# Designing a minibinder for a Paenibacillus response regulatory domain

Our target is a response regulatory domain-containing protein from Paenibacillus.

Target sequence: MKAILIDDELLALSYLEFQLLKMDHSILEIISKLTNPYDAIELVKHTKVDIAFIDIELPEINGIELAERLLEYNPDLKVVFITANQEYAVESFDLNAIDYIVKPIRFERLSKTMHRISEVIPSM

Starting binder: MPRLTPEERKRAEILRAFLIVYAISHGEESREELAELGITEEDYRPYAGYDREDLAEFFRGAARENGGLTPEEFYRRLVRELRELKRKARQ

Computed backbone of the complex, before any changes:
Amino acid sequence: MKAILIDDELLALSYLEFQLLKMDHSILEIISKLTNPYDAIELVKHTKVDIAFIDIELPEINGIELAERLLEYNPDLKVVFITANQEYAVESFDLNAIDYIVKPIRFERLSKTMHRISEVIPSM
Amino acid sequence: MPRLTPEERKRAEILRAFLIVYAISHGEESREELAELGITEEDYRPYAGYDREDLAEFFRGAARENGGLTPEEFYRRLVRELRELKRKARQ
């Protein structure tokens, strides 16, 4: 299952990747870590991506809007939001996101997300 | 104004972030050294809610991936690199 990570903070991308690979990295293949939301849009136009981990608080375009635009190119894309801000939980539900994680990311919380991912995409 | 390339500025940003993680997770005493490098109390605020042990494990992993280093060896390398970038920025 091919994943992308989007967050404008480089350490946040590295930390999220670290947590994901610690769990069961055979489920996810992280194909790109992106700090620029427009690079994510270009990637999804030309590459099959199964899941995106998106920080909502991005420069120029928030992650909810980014997710909407990515879904236009790939309606089957699965989305997980990771953000410091709880105020977007309703909007994430409207997009049928797999999960909405409030920073700081904790191993136990992310484990629940990975369980949900494995139920949605059981092709492991 | 900075004489650093965009790539060097990105590198400095990630170096600063890793140094902050080390200070929180491995040693309060490093904060004085980091203050001399321009890392202020404001820079620590985004990490206030993070679990100290999770950050420690993350930093240990990063040290291993970057040359099989101990956290202290990796911290020293990051400090040297940041100092060099700051020196270059002033030329």
């Amino acid at each position: 299952m091919k994943a992308i990570l989007i967050d404008d903070e480089l350490l946040a991308l590295s930390y999220l990747e670290f947590q994901l690979l610690k769990m069961d990295h055979s489920i996810l293949e992280i194909i790109s870590k992106l700090t620029n939301p427009y690079d994510a849009i270009e990637l999804v136009k030309h590459t099959k991506v199964d899941i995106a981990f998106i920080d909502i608080e991005l420069p120029e375009i928030n992650g909810i809007e980014l997710a909407e635009r990515l879904l236009e190119y790939n309606p089957d894309l699965k989305v997980v939001f990771i953000t410091a801000n709880q105020e977007y939980a309703v909007e994430s539900f409207d997009l049928n996101a797999i999960d909405y994680i409030v920073k700081p990311i904790r191993f136990e919380r992310l484990s629940k997300t990975m369980h949900r991912i494995s139920e949605v995409i059981p092709s492991m | 104004m900075p004489r650093l390339t965009p790539e060097e500025r990105k590198r400095a940003e990630i170096l600063r972030a890793f140094l902050i993680v080390y200070a929180i997770s491995h040693g309060e005493e490093s904060r004085e050294e980091l203050a001399e490098l321009g890392i202020t109390e404001e820079d620590y605020r985004p990490y206030a809610g993070y679990d100290r042990e999770d950050l420690a494990e993350f930093f240990r992993g990063a040290a291993r991936e970057n040359g099989g280093l101990t956290p202290e060896e990796f911290y020293r390398r990051l400090v040297r690199e940041l100092r060099e970038l700051k020196r270059k920025a002033r030329q």

Every structure and binding outcome here comes from a model, and none has been measured.

## Around the target's Leu11 and Tyr15

We begin with glycine in place of Val21, a residue in the binder's first helix that rests against the target's Leu11. Predicted binding is weaker, so the starting design remains the parent, the design we build on. The model cannot place this variant on the target with confidence. Glycine removes a nonpolar side chain and tends to loosen helices, and either effect could be responsible.

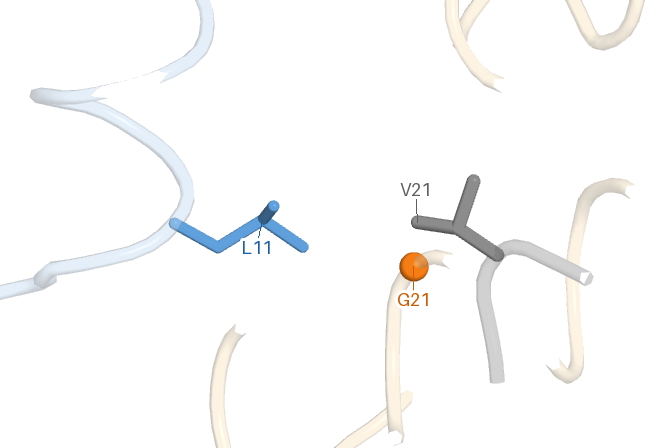
Glycine in place of Val21 near the target's Leu11, with the old side chain in gray, the new residue in orange and the target in blue. Throughout, dashed lines are the polar contacts of just the one model drawn; the text goes by what most predictions agree on, which may be fewer bonds.

The next round pairs isoleucine in place of Phe18 with tryptophan in place of Phe58. The binder's Phe18, in helix 1, touches the target's Leu11, while Phe58, in helix 4, sits among the target's Leu11, Ser14, Tyr15 and Phe18. The pair is predicted to be tolerated, with no real gain, and we keep the parent. Both new residues retain the old contacts. The tryptophan adds a hydrogen bond to the target's Ser14, and the binder's Asp54 gains one to the target's Gln19. Extra hydrogen bonds evidently do not guarantee a better design.

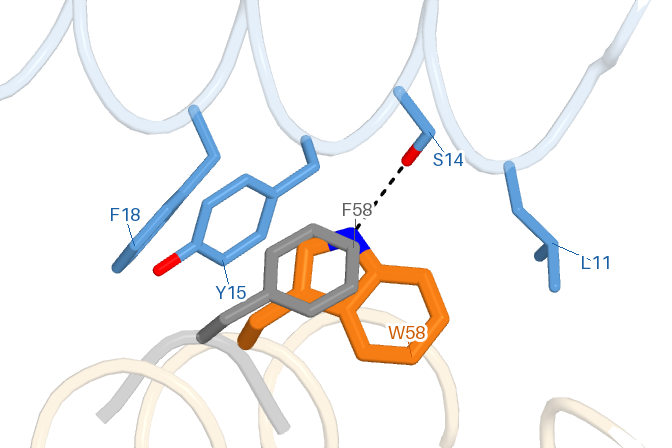
Tryptophan in place of Phe58, with the target's Leu11, Ser14, Tyr15 and Phe18.

Now consider glutamate in place of Asp54. This helix 4 aspartate only grazes the target's Tyr15, Gln19, Ile105 and Phe107. The variant scores above the parent, and we carry it forward. Glu54 hydrogen bonds to the target's Tyr15 and Gln19 and to the backbone of its Phe107, while the binder's Ile14 picks up contact with the target's Leu11. The charge is unchanged, so the likely explanation is reach: an extra methylene brings the carboxylate within range of its partners.

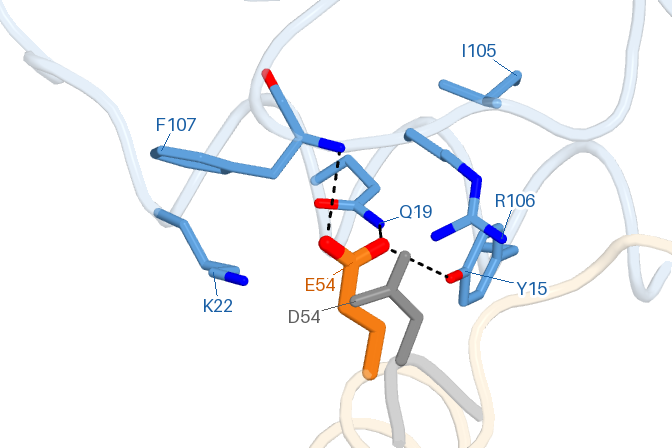
Glutamate in place of Asp54, with the target's Tyr15, Gln19, Ile105 and Phe107 among the surrounding residues.

In helix 3 we try histidine in place of Tyr47, whose ring leans on the target's Leu11. The modelled interaction gets weaker, and the tyrosine stays. Histidine finds no lasting contact, and the binder's Ile14 also loses touch with that leucine. A smaller, more polar ring is probably a poor cover for this nonpolar spot.

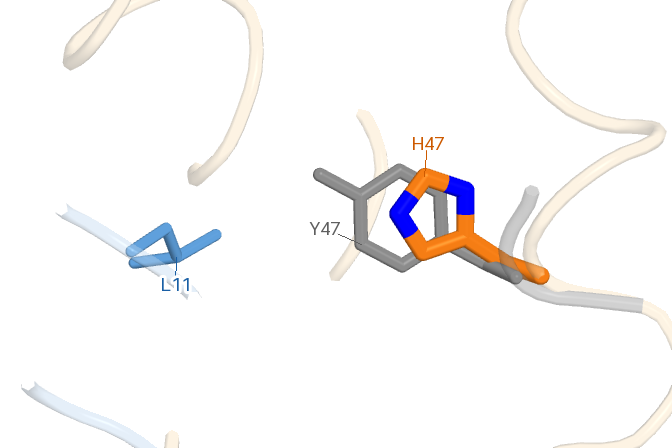
Histidine in place of Tyr47, near the target's Leu11.

The binder's Ala17, in helix 1, touches the same leucine. What happens with aspartate in place of Ala17? The change is predicted to be harmful, and we drop it. The binder shifts, the aspartate merely brushes the target's Tyr15, and the binder's Glu54 loses its hydrogen bond to that tyrosine. Burying a charge against leucine is costly, which may be why the binder moves.

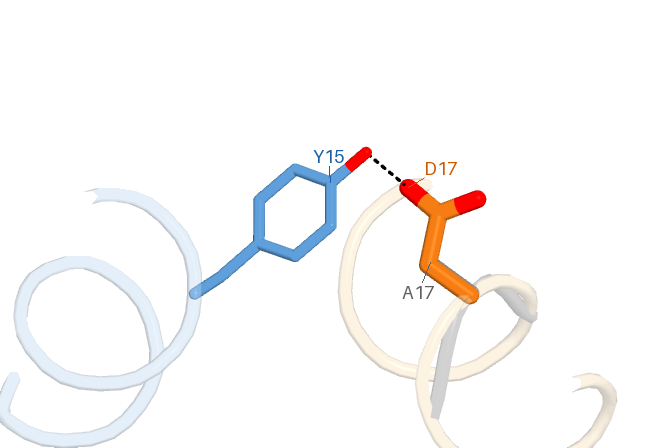
Aspartate in place of Ala17 near the target's Tyr15, with the old binder overlaid on the new pose.

## The binder's loops and helix 4

This round combines glutamate in place of Asp51 with serine in place of Phe58. Asp51 sits in a loop and forms a salt bridge with the target's Arg106, and Phe58 lies against the target's Leu11, Ser14, Tyr15 and Phe18. The variant scores below the parent and is set aside. It docks differently, with Glu51 making no stable contact and Ser58 touching only the target's Phe18. Losing the ring and losing the salt bridge are both plausible costs, and we cannot separate them here.

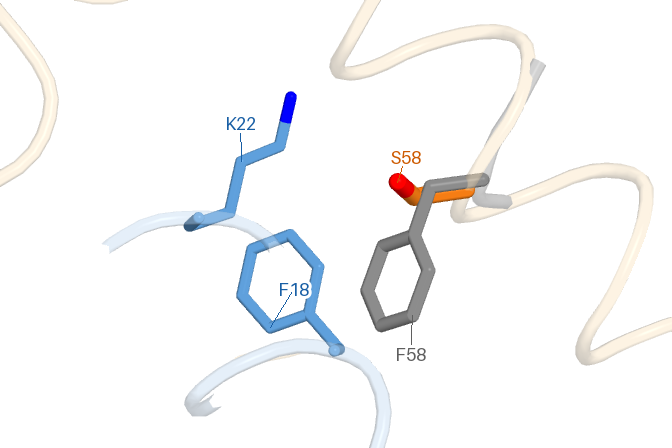
Serine in place of Phe58 near the target's Phe18 and Lys22, with the old binder overlaid on the new pose.

Next is alanine in place of Gly27, a loop residue with no consistent partner on the target. Predicted binding is about the same, so the parent stands. Alanine finds no partner either, and its methyl group is presumably too far from the interface to matter.

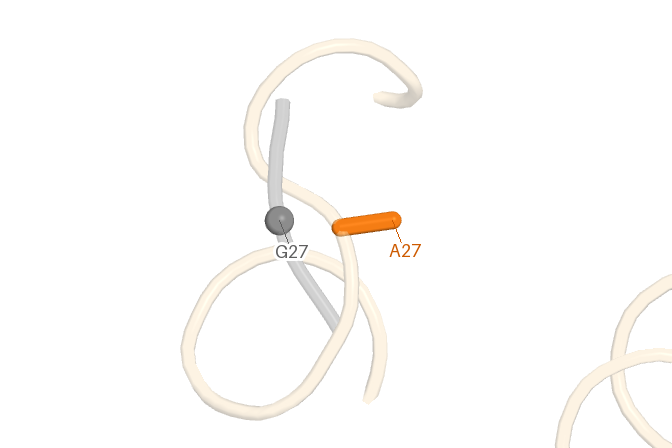
Alanine in place of Gly27, with no target residue near enough to show.

Back in helix 4, we put leucine in place of Phe58, exchanging the ring that meets the target's Leu11, Ser14, Tyr15 and Phe18 for a branched hydrocarbon. Predicted binding is far weaker, and we keep phenylalanine. No reliable docked structure emerges, so we have no new contacts to read. We can infer that being hydrophobic is not enough here, and that the patch may need a broad, flat ring.

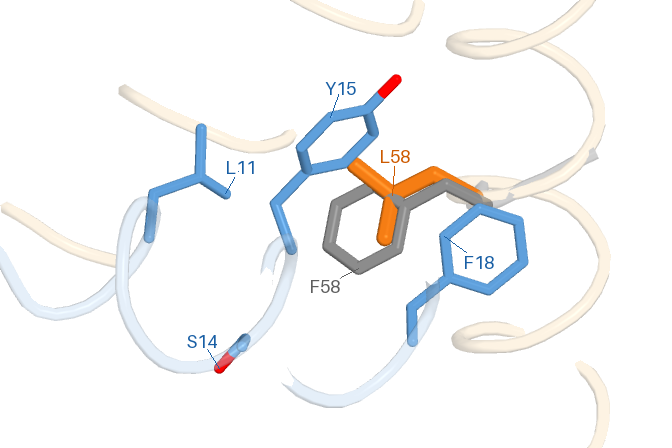
Leucine in place of Phe58, overlaid on the parent's pose beside the target's Leu11, Ser14, Tyr15 and Phe18.

One turn along the helix, we try tryptophan in place of Gly61, which has no persistent contact with the target. The modelled interaction gets stronger, and this becomes the parent. The indole lies against the target's Glu17, Phe18 and Leu21, probably burying surface that glycine leaves uncovered. The gain comes even though the binder's Asp51 loses its salt bridge to the target's Arg106, suggesting that this bridge is dispensable.

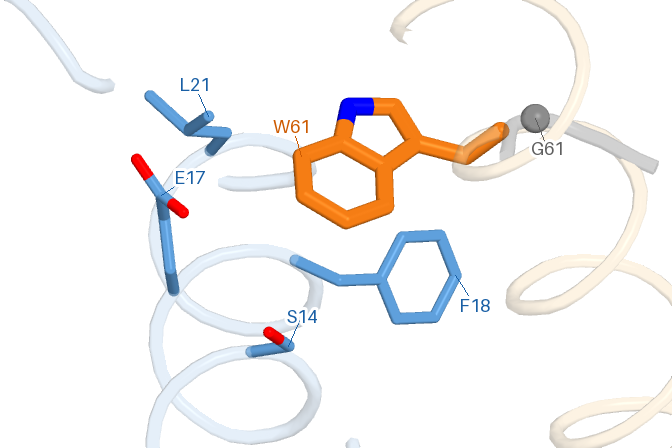
Tryptophan in place of Gly61, with the target's Ser14, Glu17, Phe18 and Leu21.

On that parent we test tyrosine in place of Phe58, adding a hydroxyl to the ring that sits among the target's Leu11, Ser14, Tyr15 and Phe18. The change is predicted to be damaging and is not kept. Tyrosine preserves those contacts and hydrogen bonds to the target's Ser14, but the binder's Trp61 loses contact with the target's Glu17. Perhaps accommodating the hydroxyl disturbs the neighboring packing by more than the new bond repays.

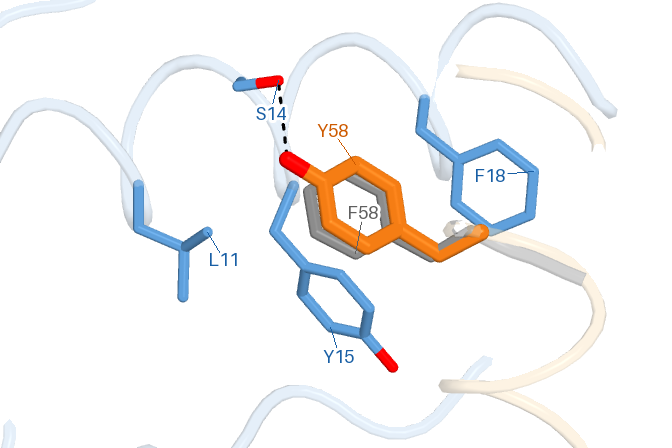
Tyrosine in place of Phe58, with the target's Leu11, Ser14, Tyr15 and Phe18.

What about isoleucine in place of Phe58, facing that same patch? It scores far below the parent, which we retain. As with leucine, the model settles on no trustworthy arrangement of the complex. That supports the inference that an aliphatic side chain cannot stand in for this ring.

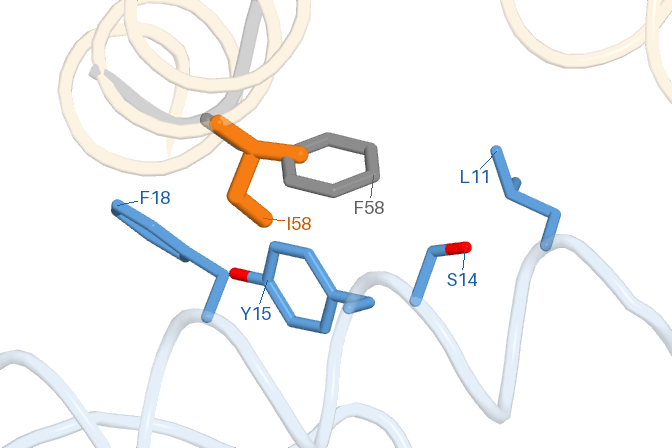
Isoleucine in place of Phe58, overlaid on the parent's pose beside the target's Leu11, Ser14, Tyr15 and Phe18.

## The target's Leu10 to Leu21 stretch and its Pro104 loop

Now we make two changes: tyrosine in place of Ile14 and aspartate in place of Gly49. Ile14, in helix 1, contacts the target's Leu10, and the loop residue Gly49 uses its backbone to hydrogen bond with the target's Arg106. Together they are predicted to be advantageous, and both go forward.

Tyr14 covers the target's Leu10 and Leu11 and hydrogen bonds to its Ser14. Asp49 keeps the backbone bond and adds contact with the target's Pro104. The binder's Lys10 also joins in, touching the target's Leu10 and bonding to the backbone of its Asp8. The wider interface probably explains the gain, though we cannot credit either change alone.

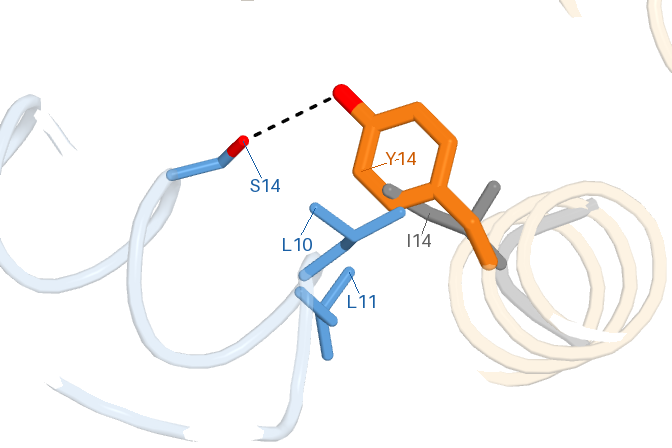
Tyrosine in place of Ile14, with the target's Leu10, Leu11 and Ser14.

We follow with alanine in place of Phe58 and isoleucine in place of Trp61. Between them, the old rings cover the target's Leu11, Ser14, Tyr15, Glu17, Phe18 and Leu21. The modelled interaction gets much weaker, and both changes are discarded. The binder adopts another orientation, in which Ala58 reaches only the target's Phe18 and Ile61 has no stable partner. The likely cause is the loss of so much aromatic surface from one face of helix 4.

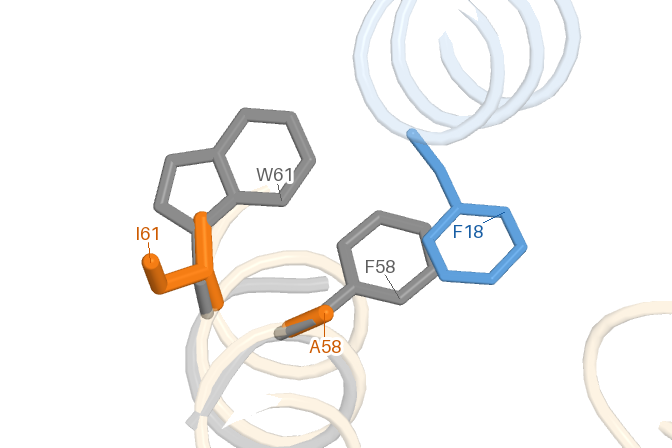
Alanine in place of Phe58 and isoleucine in place of Trp61 near the target's Phe18, with the old binder overlaid on the new pose.

Near the beginning of helix 1 we try arginine in place of Pro6, which makes no regular contact with the target. This is predicted to be harmless but no improvement, so the parent is unchanged. Arginine does not engage the target either. The binder's Lys10 stops resting on the target's Leu10, a contact that seems to count for little.

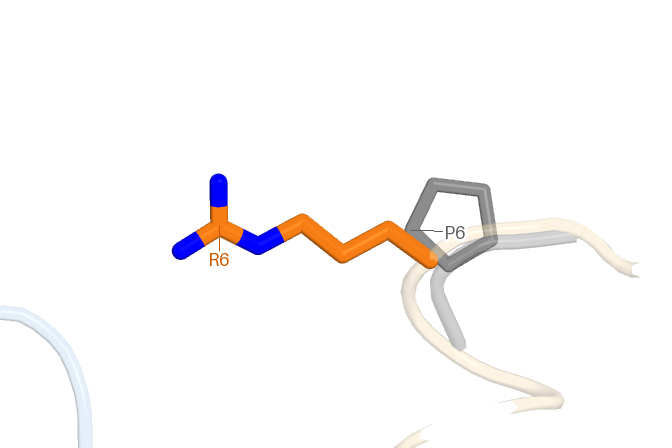
Arginine in place of Pro6, with no target residue close enough to appear.

Then comes alanine in place of Tyr47, the helix 3 residue lying against the target's Leu11. Predicted binding is much weaker, and we keep the tyrosine. Alanine has no sustained contact, and the effects spread to helix 1: the binder's Lys10 lets go of the target's Asp8 and Leu10, and the binder's Tyr14 loses its bond to the target's Ser14. Taken with the histidine result, this suggests that Tyr47 both covers the leucine and helps position helix 1.

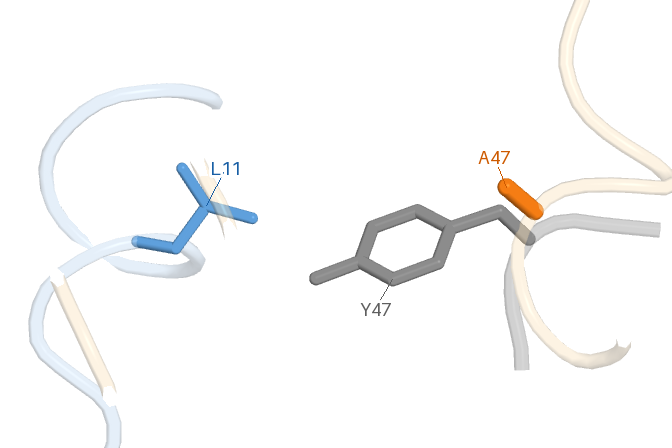
Alanine in place of Tyr47, near the target's Leu11.

In helix 1 itself, we put methionine in place of Phe18, another binder residue touching the target's Leu11. The change is predicted to be helpful, giving us a new parent. Methionine touches the same leucine, while the binder's Tyr14 loses its hydrogen bond to the target's Ser14. These contacts do not explain the gain, although a flexible side chain might fit the space more comfortably than a rigid ring.

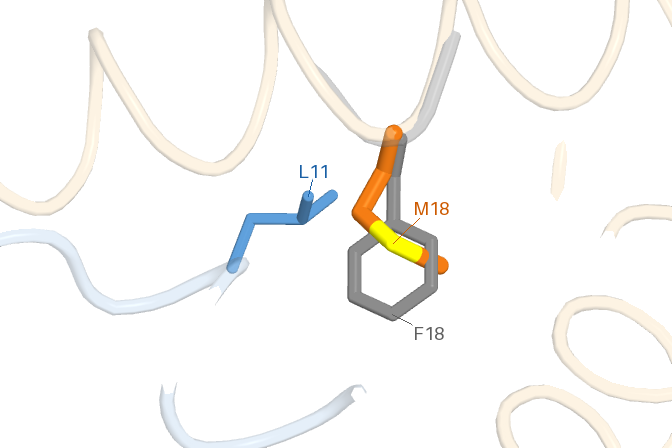
Methionine in place of the binder's Phe18, beside the target's Leu11.

Next door we try glycine in place of Ala17, removing the methyl group that meets the target's Leu11. The variant scores about level with the parent, and alanine stays. Glycine only skims the leucine, so the methyl contact appears to contribute little. The earlier trouble with aspartate therefore probably comes from its added charge or bulk.

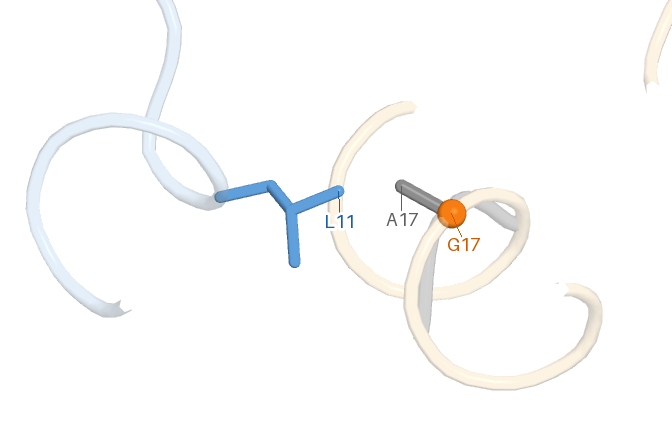
Glycine in place of Ala17, near the target's Leu11.

## Acidic residues in and near helix 4

This round brings histidine in place of Asp49 and proline in place of Glu54. Asp49 touches the target's Pro104 and bonds through its own backbone to the target's Arg106. Glu54 hydrogen bonds to the target's Tyr15, Gln19 and Phe107 backbone. The pair scores below the parent, and neither change is kept.

His49 preserves the loop contacts, but Pro54 loses the hydrogen bonds and only lightly meets the target's Tyr15 and Phe18. Proline, which can also distort a helix, is the likelier cause, although this round does not isolate it.

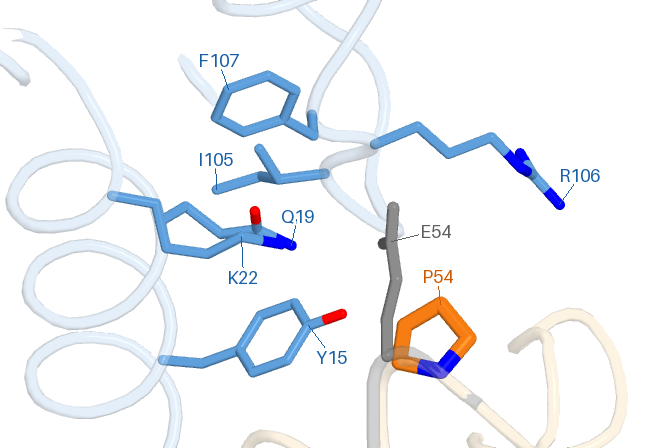
Proline in place of Glu54, with the target's Tyr15, Gln19 and Phe107 among the surrounding residues.

Farther along helix 4 we test arginine in place of Glu65, which has no settled contact with the target. Predicted binding is essentially unchanged, and we stay with the parent. Arginine forms a salt bridge with the target's Glu17 but also comes close to its positively charged Lys33. The attraction and repulsion may roughly cancel.

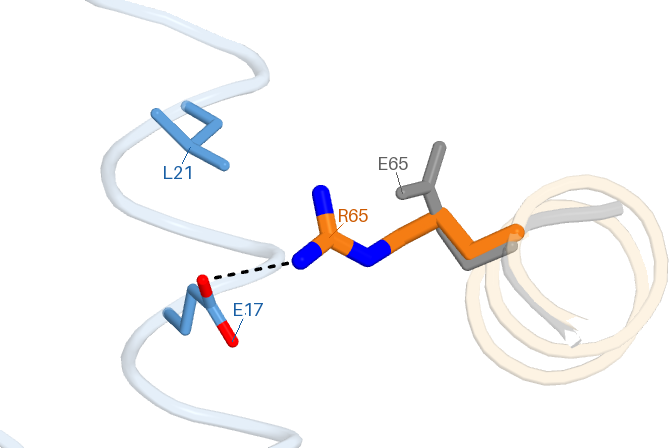
Arginine in place of Glu65, with the target's Glu17 and Leu21.

## The interface as a whole

The best design carries tyrosine in place of Ile14, methionine in place of Phe18, aspartate in place of Gly49, glutamate in place of Asp54 and tryptophan in place of Gly61. Its predicted binding is far stronger than that of the starting design, and its interface is modelled with confidence.

Final binder: MPRLTPEERKRAEYLRAMLIVYAISHGEESREELAELGITEEDYRPYADYDREELAEFFRWAARENGGLTPEEFYRRLVRELRELKRKARQ

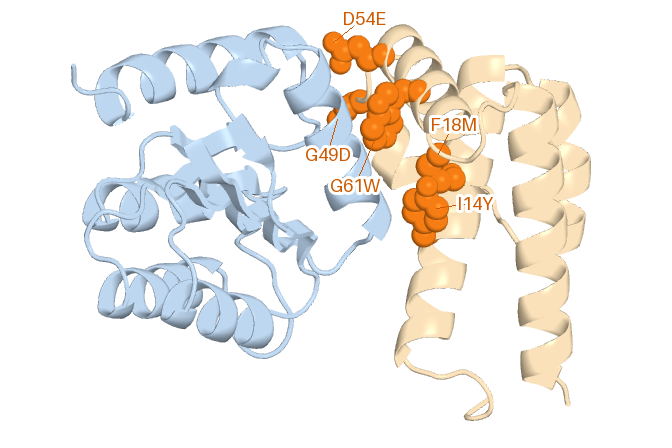
The whole final complex, with the target in pale blue, the binder in pale orange and the side chains that differ from the start as orange spheres.

So what does this target want? The predictions favor aromatic side chains on binder helix 4, with Phe58 against the target's Leu11, Ser14, Tyr15 and Phe18, and Trp61 extending the cover to its Glu17 and Leu21. At position 58, tryptophan is tolerated in the one pairing tried, tyrosine scores below phenylalanine, and leucine and isoleucine score far below it.

They also favor a largely nonpolar collar around the target's Leu11. On the binder, that means tyrosine at 47, methionine at 18 and a small, uncharged residue at 17, with valine preferred over glycine at 21. Tyrosine at 14 adds to this collar, though its benefit is seen only together with aspartate at 49.

Among polar contacts, the predictions favor glutamate at binder position 54, long enough to reach the target's Tyr15, Gln19 and Phe107 backbone. The binder's Lys10, Tyr50, Leu55 and Glu57 complete the modelled interface, with Glu57 forming a salt bridge to the target's Lys22, but no round tests alternatives to them.

The changes to avoid, by these predictions, are removing the ring at binder position 58, shrinking the side chain at 47, placing aspartate at 17 and probably placing proline at 54. A new hydrogen bond or salt bridge should be judged along with its surroundings, because on this target it often comes with no predicted gain.